Student: Which surface of Fumarase D from Shimwellia blattae does this nanobody cover?

Tutor: Mainly one face of a helix near the C-terminus, the loop after it, and a stretch nearer the N-terminus. All structures and binding effects here are computed, not measured.

Student: The target sequence is: MAEKYVTLSSSEKGGHMDYRNHPLFPEMCRVIGQVVLEIHEFGLAPKSLVIAGMLRTTLAGKQHQLAPETRAAMEMAITLMAPPPDEAP

The starting nanobody, numbered sequentially rather than by an antibody scheme, is: QVQLQESGGGLVQAGGSLRLSCAASGSIADIFVLTWYRQAPGKQREWVATMSGSGAKVYASSVEGRFTLSRDNAKNTVYLQMNSLKPEDTAVYYCNLIVRRRGYWGQGTQVTVSS

Predicted starting complex, target first:
Amino acid sequence: MAEKYVTLSSSEKGGHMDYRNHPLFPEMCRVIGQVVLEIHEFGLAPKSLVIAGMLRTTLAGKQHQLAPETRAAMEMAITLMAPPPDEAP
Amino acid sequence: QVQLQESGGGLVQAGGSLRLSCAASGSIADIFVLTWYRQAPGKQREWVATMSGSGAKVYASSVEGRFTLSRDNAKNTVYLQMNSLKPEDTAVYYCNLIVRRRGYWGQGTQVTVSS
Repeated sequence: MAEKYVTLSSSEKGGHMDYRNHPLFPEMCRVIGQVVLEIHEFGLAPKSLVIAGMLRTTLAGKQHQLAPETRAAMEMAITLMAPPPDEAP
Repeated sequence: QVQLQESGGGLVQAGGSLRLSCAASGSIADIFVLTWYRQAPGKQREWVATMSGSGAKVYASSVEGRFTLSRDNAKNTVYLQMNSLKPEDTAVYYCNLIVRRRGYWGQGTQVTVSS
């Protein structure tokens, strides 16, 4: 149904969650920024899938050391940056 | 697509308890963020609590210690146990789910706490 909507971009933003007002938004930005800098230090481009992959790795290895707010923010970032598994090319 | 249905609202006296449910239709991925918000008439929507797929739980300071998140994965349902309710907790409670680059909202459930 949404794909029949011909008005571009702004209506889909209105239909998507408003992540800018989410209480985890500042922490999400912080963790994304850290990962971007790490990727840069490795000499790689900070593409969305690389960011999501590094966040997944951090959660798998270090979630016990992370505050719940940080863990939830990392998961939020992953949901926004990686394509869904059943929709991936 | 995912559809959310809140339930468990009602009228309760101050000091009482209610348990809200947010049930999702269909299977949810293992990475998601589910957030409870509430909105009283004439006020801005207020964050209440957030649960992630890994089980992280975060609460607003106004509810911490009184409200508790839990989930039943077999039923695709997240619960908000609300104890020691106060009149200022009166609001429509909404659940919001972020999964697969999309956000979903339920229609809300009314909670009314009388003095």

The first candidate is T35S/S52K. Binder Thr35 hydrogen-bonds to target His22, while Ser52 in CDR2 rests on target Ala72 and hydrogen-bonds to Glu75. What happens?

Tutor: The pair is expected to reduce affinity sharply, and no reliable binding arrangement emerges. Lysine could complement Glu75 in charge but may be too long here. The starting design remains the baseline.

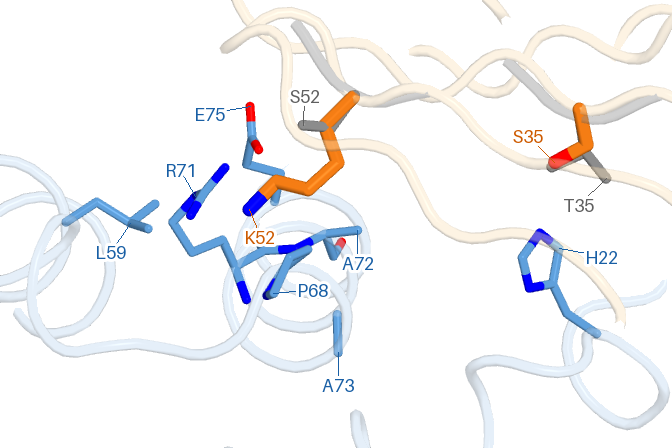
T35S/S52K on the earlier pose near His22, Ala72 and Glu75, with old side chains gray, new ones orange and target residues blue. Here and below, any dashes link polar atoms that lie close in one sampled model; some don't hold up in repeat predictions, and the text doesn't count them.

Student: What about S52N/S54L? Both binder serines hydrogen-bond to target Glu75.

Tutor: A large drop in affinity is expected, with the placement uncertain. Removing both hydroxyls probably leaves that carboxylate short of partners.

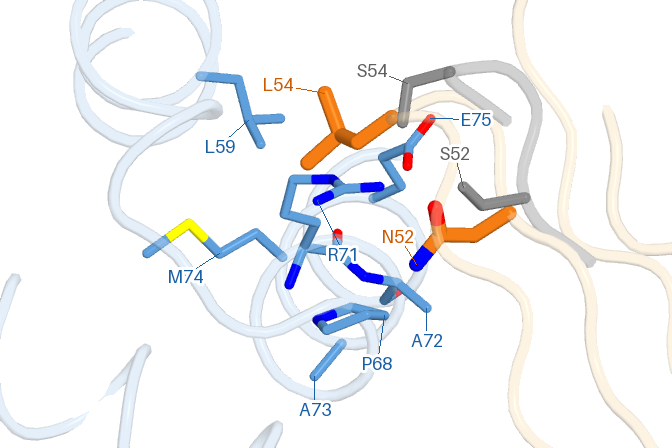
S52N/S54L on the earlier pose, near Arg71, Ala72 and Glu75.

Student: In F32R/I98T, CDR1's Phe32 only grazes target Glu75 and Thr79, while CDR3's Ile98 lies against Met17 and Met76.

Tutor: This is expected to reduce affinity greatly, and the model finds no convincing fit. Threonine may offer the methionines too little nonpolar surface, though the arginine could also be responsible.

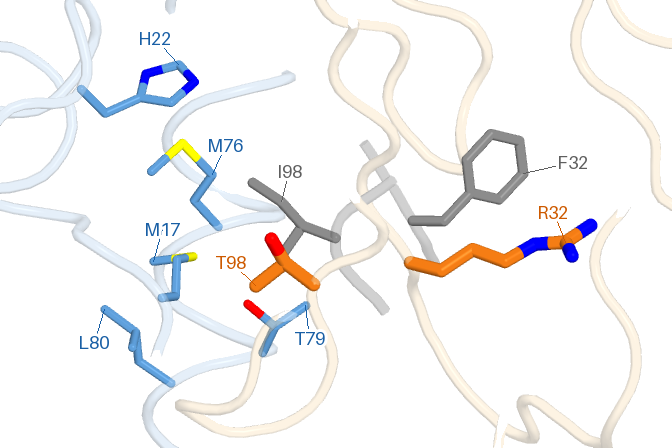
F32R/I98T with Met17, Met76 and Thr79.

Student: And F32K/I98N, replacing those same residues?

Tutor: Expected affinity falls steeply. Lys32 has no consistent partner, and Asn98 keeps target Met17 but loses Met76. Binder Thr50 gains His22, while Ile31 slips off Glu75. A polar amide probably suits the methionine patch poorly, but neither swap is tested alone.

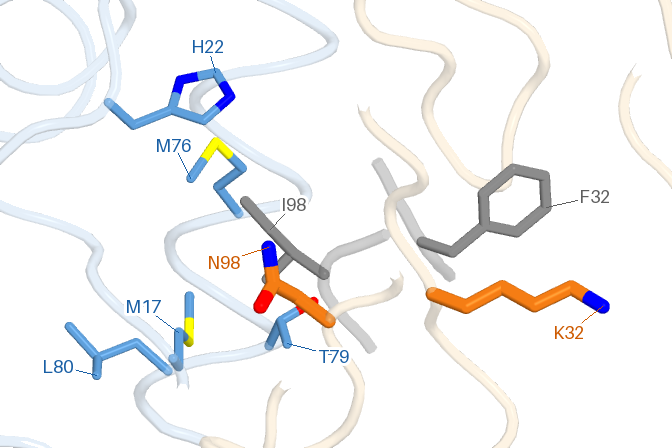
F32K/I98N with Met17, His22 and Met76.

Student: V58L/I98Y changes Val58 in CDR2, which sits on target Pro68 and Glu69, along with Ile98 on the methionines.

Tutor: Together they are expected to enhance affinity, and they become the baseline. Leu58 additionally reaches target Leu24. Tyr98 retains both methionines, adds His22 and hydrogen-bonds to Asp18's backbone, while binder Gly103 pairs with Gly15's backbone. Both larger side chains plausibly fill spare room.

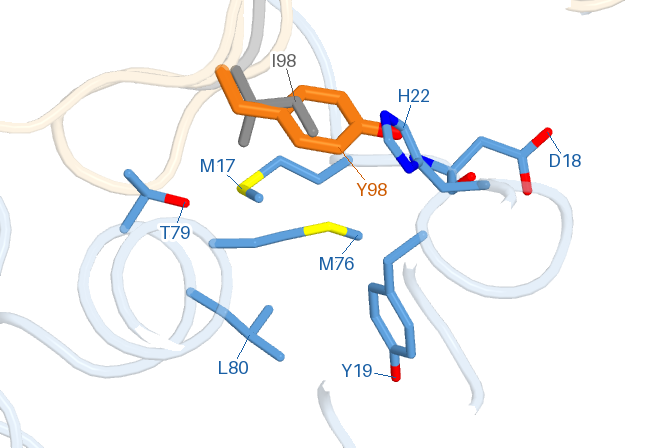
I98Y among Met17, Asp18, His22 and Met76.

Student: How does S52W/K57R fare? Ser52 contacts target Ala72 and Glu75, and binder Lys57 just brushes Pro68.

Tutor: It is expected to reduce affinity severely, leaving no trustworthy complex. The likelier cause is a bulky indole crowding the helix, since the other swap is conservative.

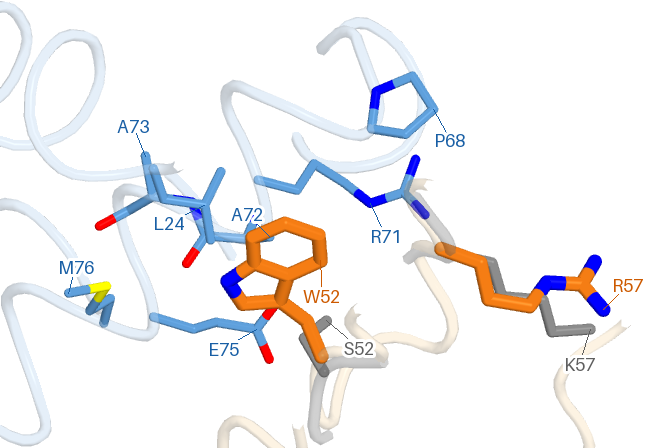
S52W/K57R on the earlier pose, near Pro68, Ala72 and Glu75.

Student: Y98I/V99Q replaces the tyrosine touching target Met17, Asp18, His22 and Met76, plus Val99, which skims Thr79.

Tutor: Affinity is expected to stay about level, so the baseline holds. Ile98 keeps only Met17, Gln99 still skims Thr79, and binder Leu58 loses Leu24. Binder Arg101 gains a bond to Leu80's backbone, which may compensate. Tyrosine therefore cannot take sole credit for the earlier gain.

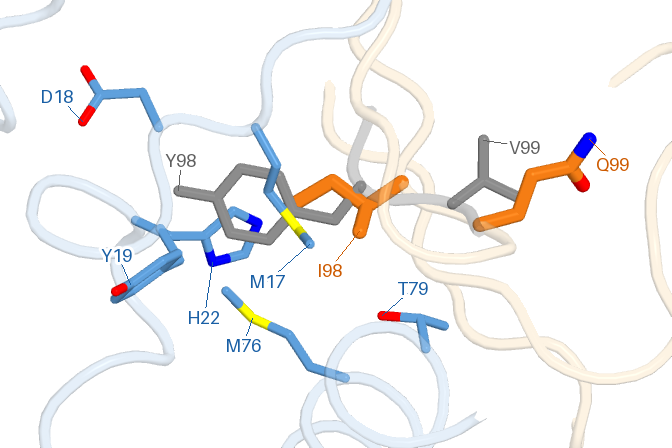
Y98I/V99Q with Met17, Met76 and Thr79.

Student: Next is I31L/S54F. Binder Ile31 leans on target Glu75 and Ile78, and Ser54 bonds to Glu75 through both side chain and backbone.

Tutor: Expect a major reduction in affinity. Leu31 keeps those partners, while Phe54 touches target Leu59 and Glu75 but retains only the backbone bond. The binder shifts, and its Tyr98 leaves Met17. Trading a hydroxyl for a ring is the likelier problem.

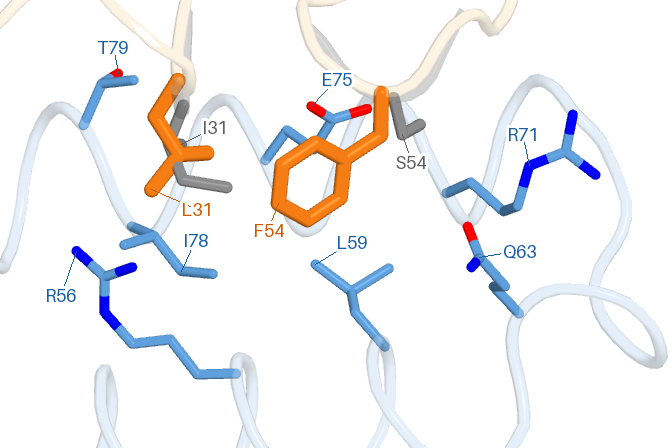
I31L/S54F with Leu59, Glu75 and Ile78.

Student: S52H/Y104N combines the serine at target Ala72 and Glu75 with CDR3's Tyr104, which lies on Gly14.

Tutor: Affinity is expected to be far lower, and the docking is unresolved. Histidine may crowd the helix, and asparagine cannot cover Gly14 as a ring does.

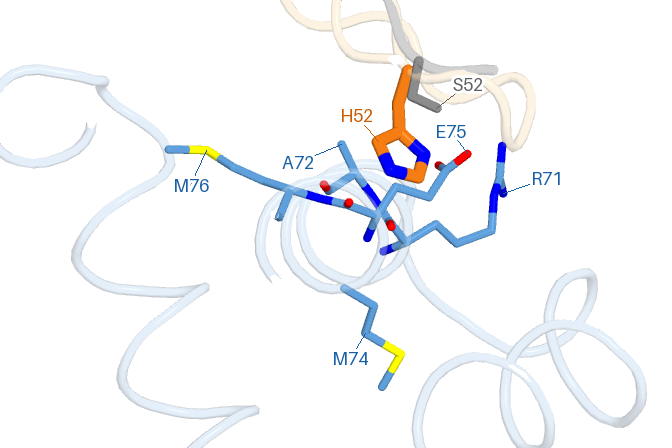
S52H on the earlier pose, near Ala72 and Glu75.

Student: What if those two become S52D/Y104S?

Tutor: That is expected to reduce affinity drastically. The binder docks differently, with Asp52 touching target Leu49 and forming a salt bridge to Arg56, and Ser104 lacking a lasting contact. Repulsion from Glu75 may disfavor the original placement.

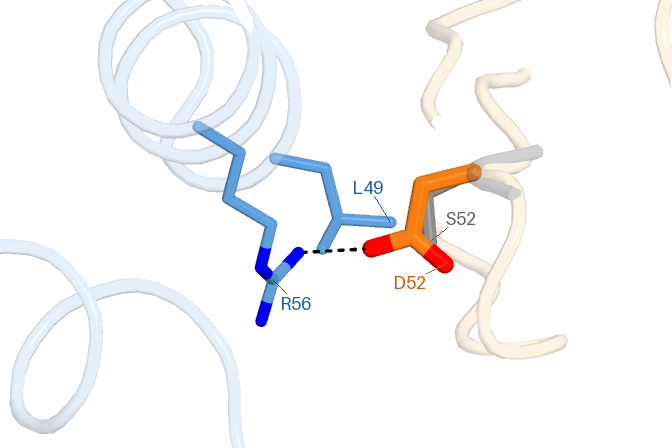
S52D near Leu49 and Arg56, with the old binder overlaid on the new pose.

Student: S52T/R100N changes Ser52, at target Ala72 and Glu75, and CDR3's Arg100, now resting on Pro85.

Tutor: Enhanced affinity is expected, and both swaps join the baseline. Thr52 preserves the Glu75 hydrogen bond and nestles against both helix residues. Asn100 makes only glancing contacts, and binder Asp30 gains a salt bridge to target Arg56. Threonine's methyl may tighten the fit, though its share is unclear.

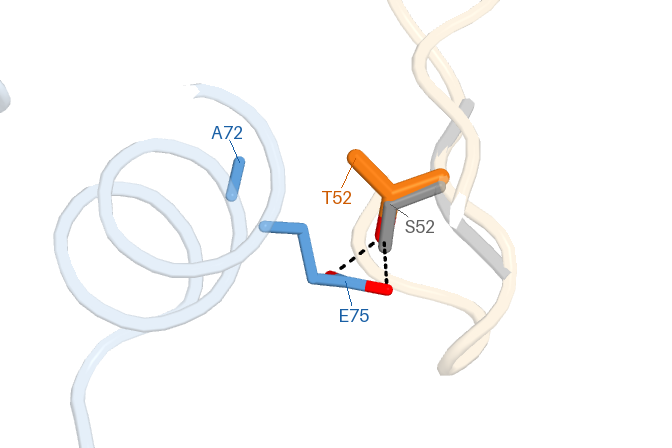
S52T beside Ala72 and Glu75.

Student: Consider Y98R/Y104L. Tyr98 now touches target Met17, Asp18, Tyr19, His22 and Met76, and Tyr104 covers Gly14.

Tutor: These swaps are expected to reduce affinity. Arg98 forms a salt bridge with Asp18 and touches Thr79 but abandons the methionines, and Leu104 has no stable partner. The binder shifts, losing its links to target Arg56 and Gly15. The new charge pair apparently cannot repay those losses.

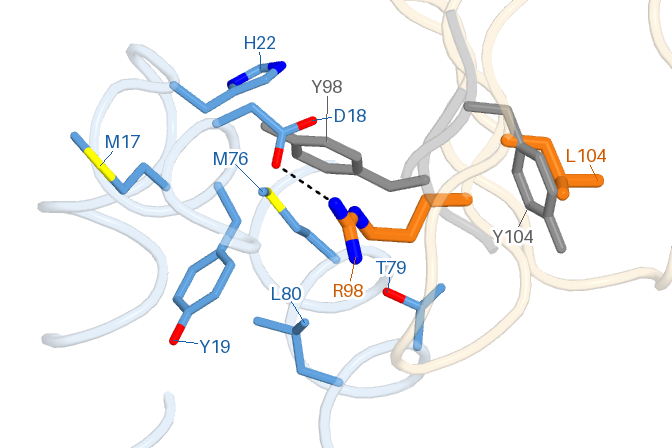
Y98R/Y104L with Met17, Asp18, Met76 and Thr79.

Student: In G53S/V99Q, CDR2's Gly53 bonds to target Glu75 through its backbone, and Val99 lightly meets Thr79.

Tutor: This candidate is expected to enhance affinity and becomes the baseline. Ser53 adds a side-chain hydrogen bond to Glu75, and binder Tyr98 settles against Thr79. Gln99 remains peripheral, so the extra hydroxyl is the more plausible contributor.

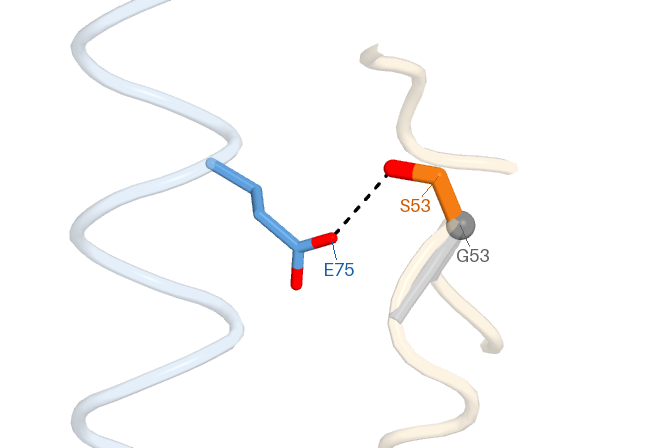
G53S beside Glu75.

Student: What of D30Y/T35N in CDR1? Asp30 pairs with target Arg56, and Thr35 touches and hydrogen-bonds to His22.

Tutor: Little change in affinity is expected, and neither is kept. Tyr30 finds no regular partner, while Asn35 preserves the His22 bond. The salt bridge seems dispensable.

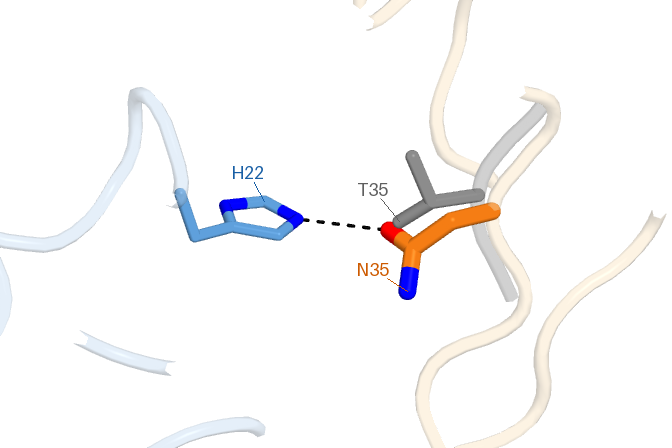
T35N beside His22.

Student: F32V/R101Q alters Phe32, at the edge of target Thr79, and CDR3's Arg101, which bonds to the backbones of Thr79 and Ala82.

Tutor: Expected affinity is essentially unchanged, as is the baseline. Val32 stays marginal. Gln101 keeps the Thr79 bond and adds others to the Leu80 and Met81 backbones. Losing the binder's Ser53 side-chain bond to Glu75 and its Arg45 salt bridge to Asp18 may offset that.

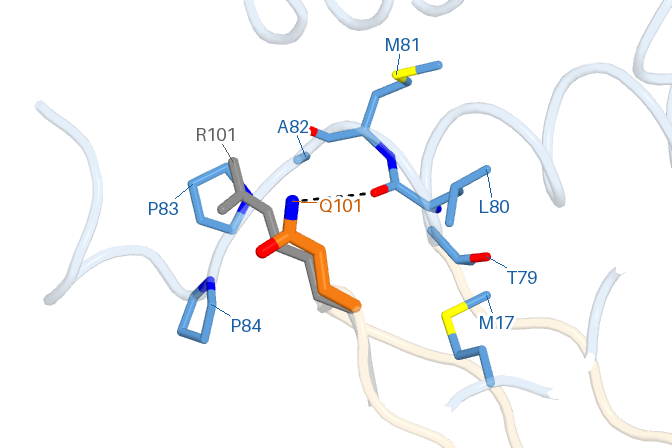
R101Q with Thr79, Leu80, Met81 and Ala82.

Student: T52S/N100R reverses earlier swaps. Thr52 contacts target Ala72 and Glu75, while Asn100 grazes Thr79 and Pro85.

Tutor: It is expected to leave affinity much the same, so the baseline stays. Ser52 makes the same contacts as threonine, and Arg100 only brushes the target. The contacts don't explain why undoing an earlier gain costs so little.

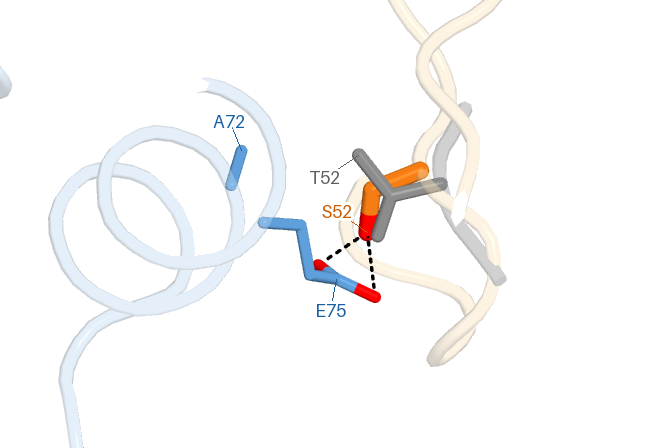
T52S beside Ala72 and Glu75.

Student: With N100D/R102Y, we change that lightly touching Asn100 and CDR3's Arg102, which lies on target Gly14 and bonds to Lys13's backbone.

Tutor: No appreciable effect on affinity is expected, and the baseline stands. Asp100 remains peripheral. Tyr102 spreads over Gly14, Gly15 and Pro85, perhaps balancing the lost hydrogen bond.

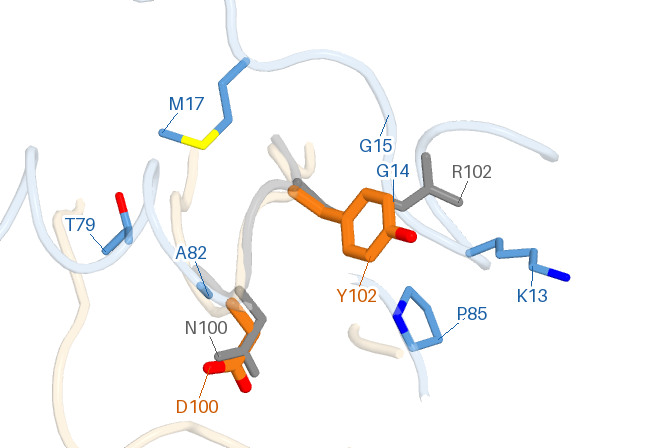
N100D/R102Y with Lys13, Gly14, Gly15 and Pro85.

Student: And Y98W/R102N? Tyr98 contacts target Met17, Asp18, Met76 and Thr79, with Arg102 at Lys13 and Gly14.

Tutor: Affinity is expected to hold roughly steady, so neither carries forward. Trp98 covers both methionines, Asp18, Tyr19 and His22 without the hydrogen bond, and Asn102 keeps Gly14. Broader packing may make up for lost polar contacts, including binder Arg45's salt bridge.

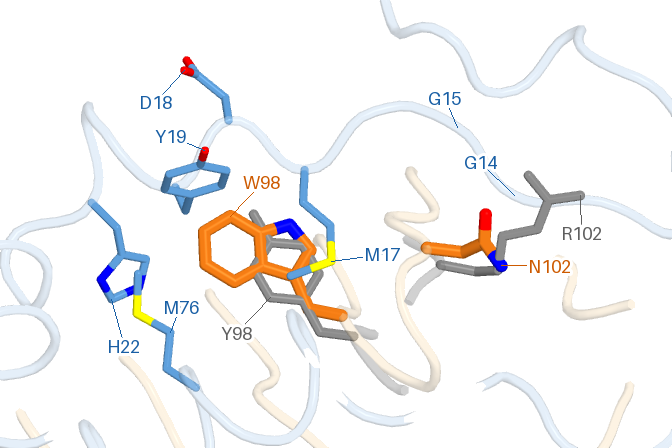
Y98W/R102N with Gly14, Met17, His22 and Met76.

Student: F32S/R101Y replaces Phe32, which skims target Thr79, and Arg101, bonded to the Thr79 and Ala82 backbones.

Tutor: Reduced affinity is expected, and the pair is dropped. Ser32 still skims Thr79. Tyr101 keeps the Thr79 bond and touches Leu80 but loses Ala82, and binder Ser53 loses its side-chain bond to Glu75. Tyrosine may reach the backbone carbonyls less well than arginine or glutamine, or serine may support CDR1 poorly.

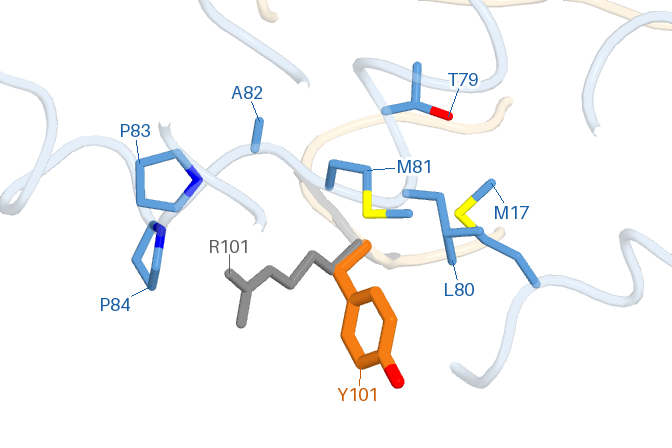
R101Y with Thr79, Leu80 and Ala82.

Student: Which design comes out best overall?

Tutor: The one carrying S52T/G53S/V58L/I98Y/V99Q/R100N. Its interface is confidently predicted, and it is expected to enhance affinity greatly over the start.

Its sequence is: QVQLQESGGGLVQAGGSLRLSCAASGSIADIFVLTWYRQAPGKQREWVATMTSSGAKLYASSVEGRFTLSRDNAKNTVYLQMNSLKPEDTAVYYCNLYQNRRGYWGQGTQVTVSS

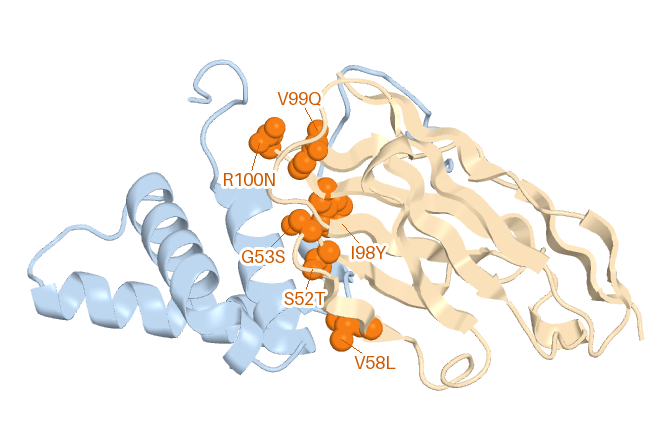
The final complex, with the target pale blue, the binder pale orange and the changed side chains as orange spheres.

Student: So what does this target want from a binder?

Tutor: The predictions favor small hydroxyl side chains at binder positions 52 to 54, surrounding target Glu75, with Ile31 and Val33 against the same helix. They favor a sizeable hydrophobic or aromatic residue at 98 over target Met17 and Met76, leucine at 58 by Leu24 and Pro68, and a hydrogen-bonding residue at 35 for His22. Arginine or glutamine at 101 suits the target backbone following Thr79, and tyrosine at 104 covers Gly14. Binder positions 30, 99, 100 and 102 look tolerant.

They disfavor bulk or charge at 52, large nonpolar groups at 54, small polar or charged residues at 98, polar replacements at 32, and losing the ring at 104. Because every swap comes paired with another, these individual preferences remain inferences.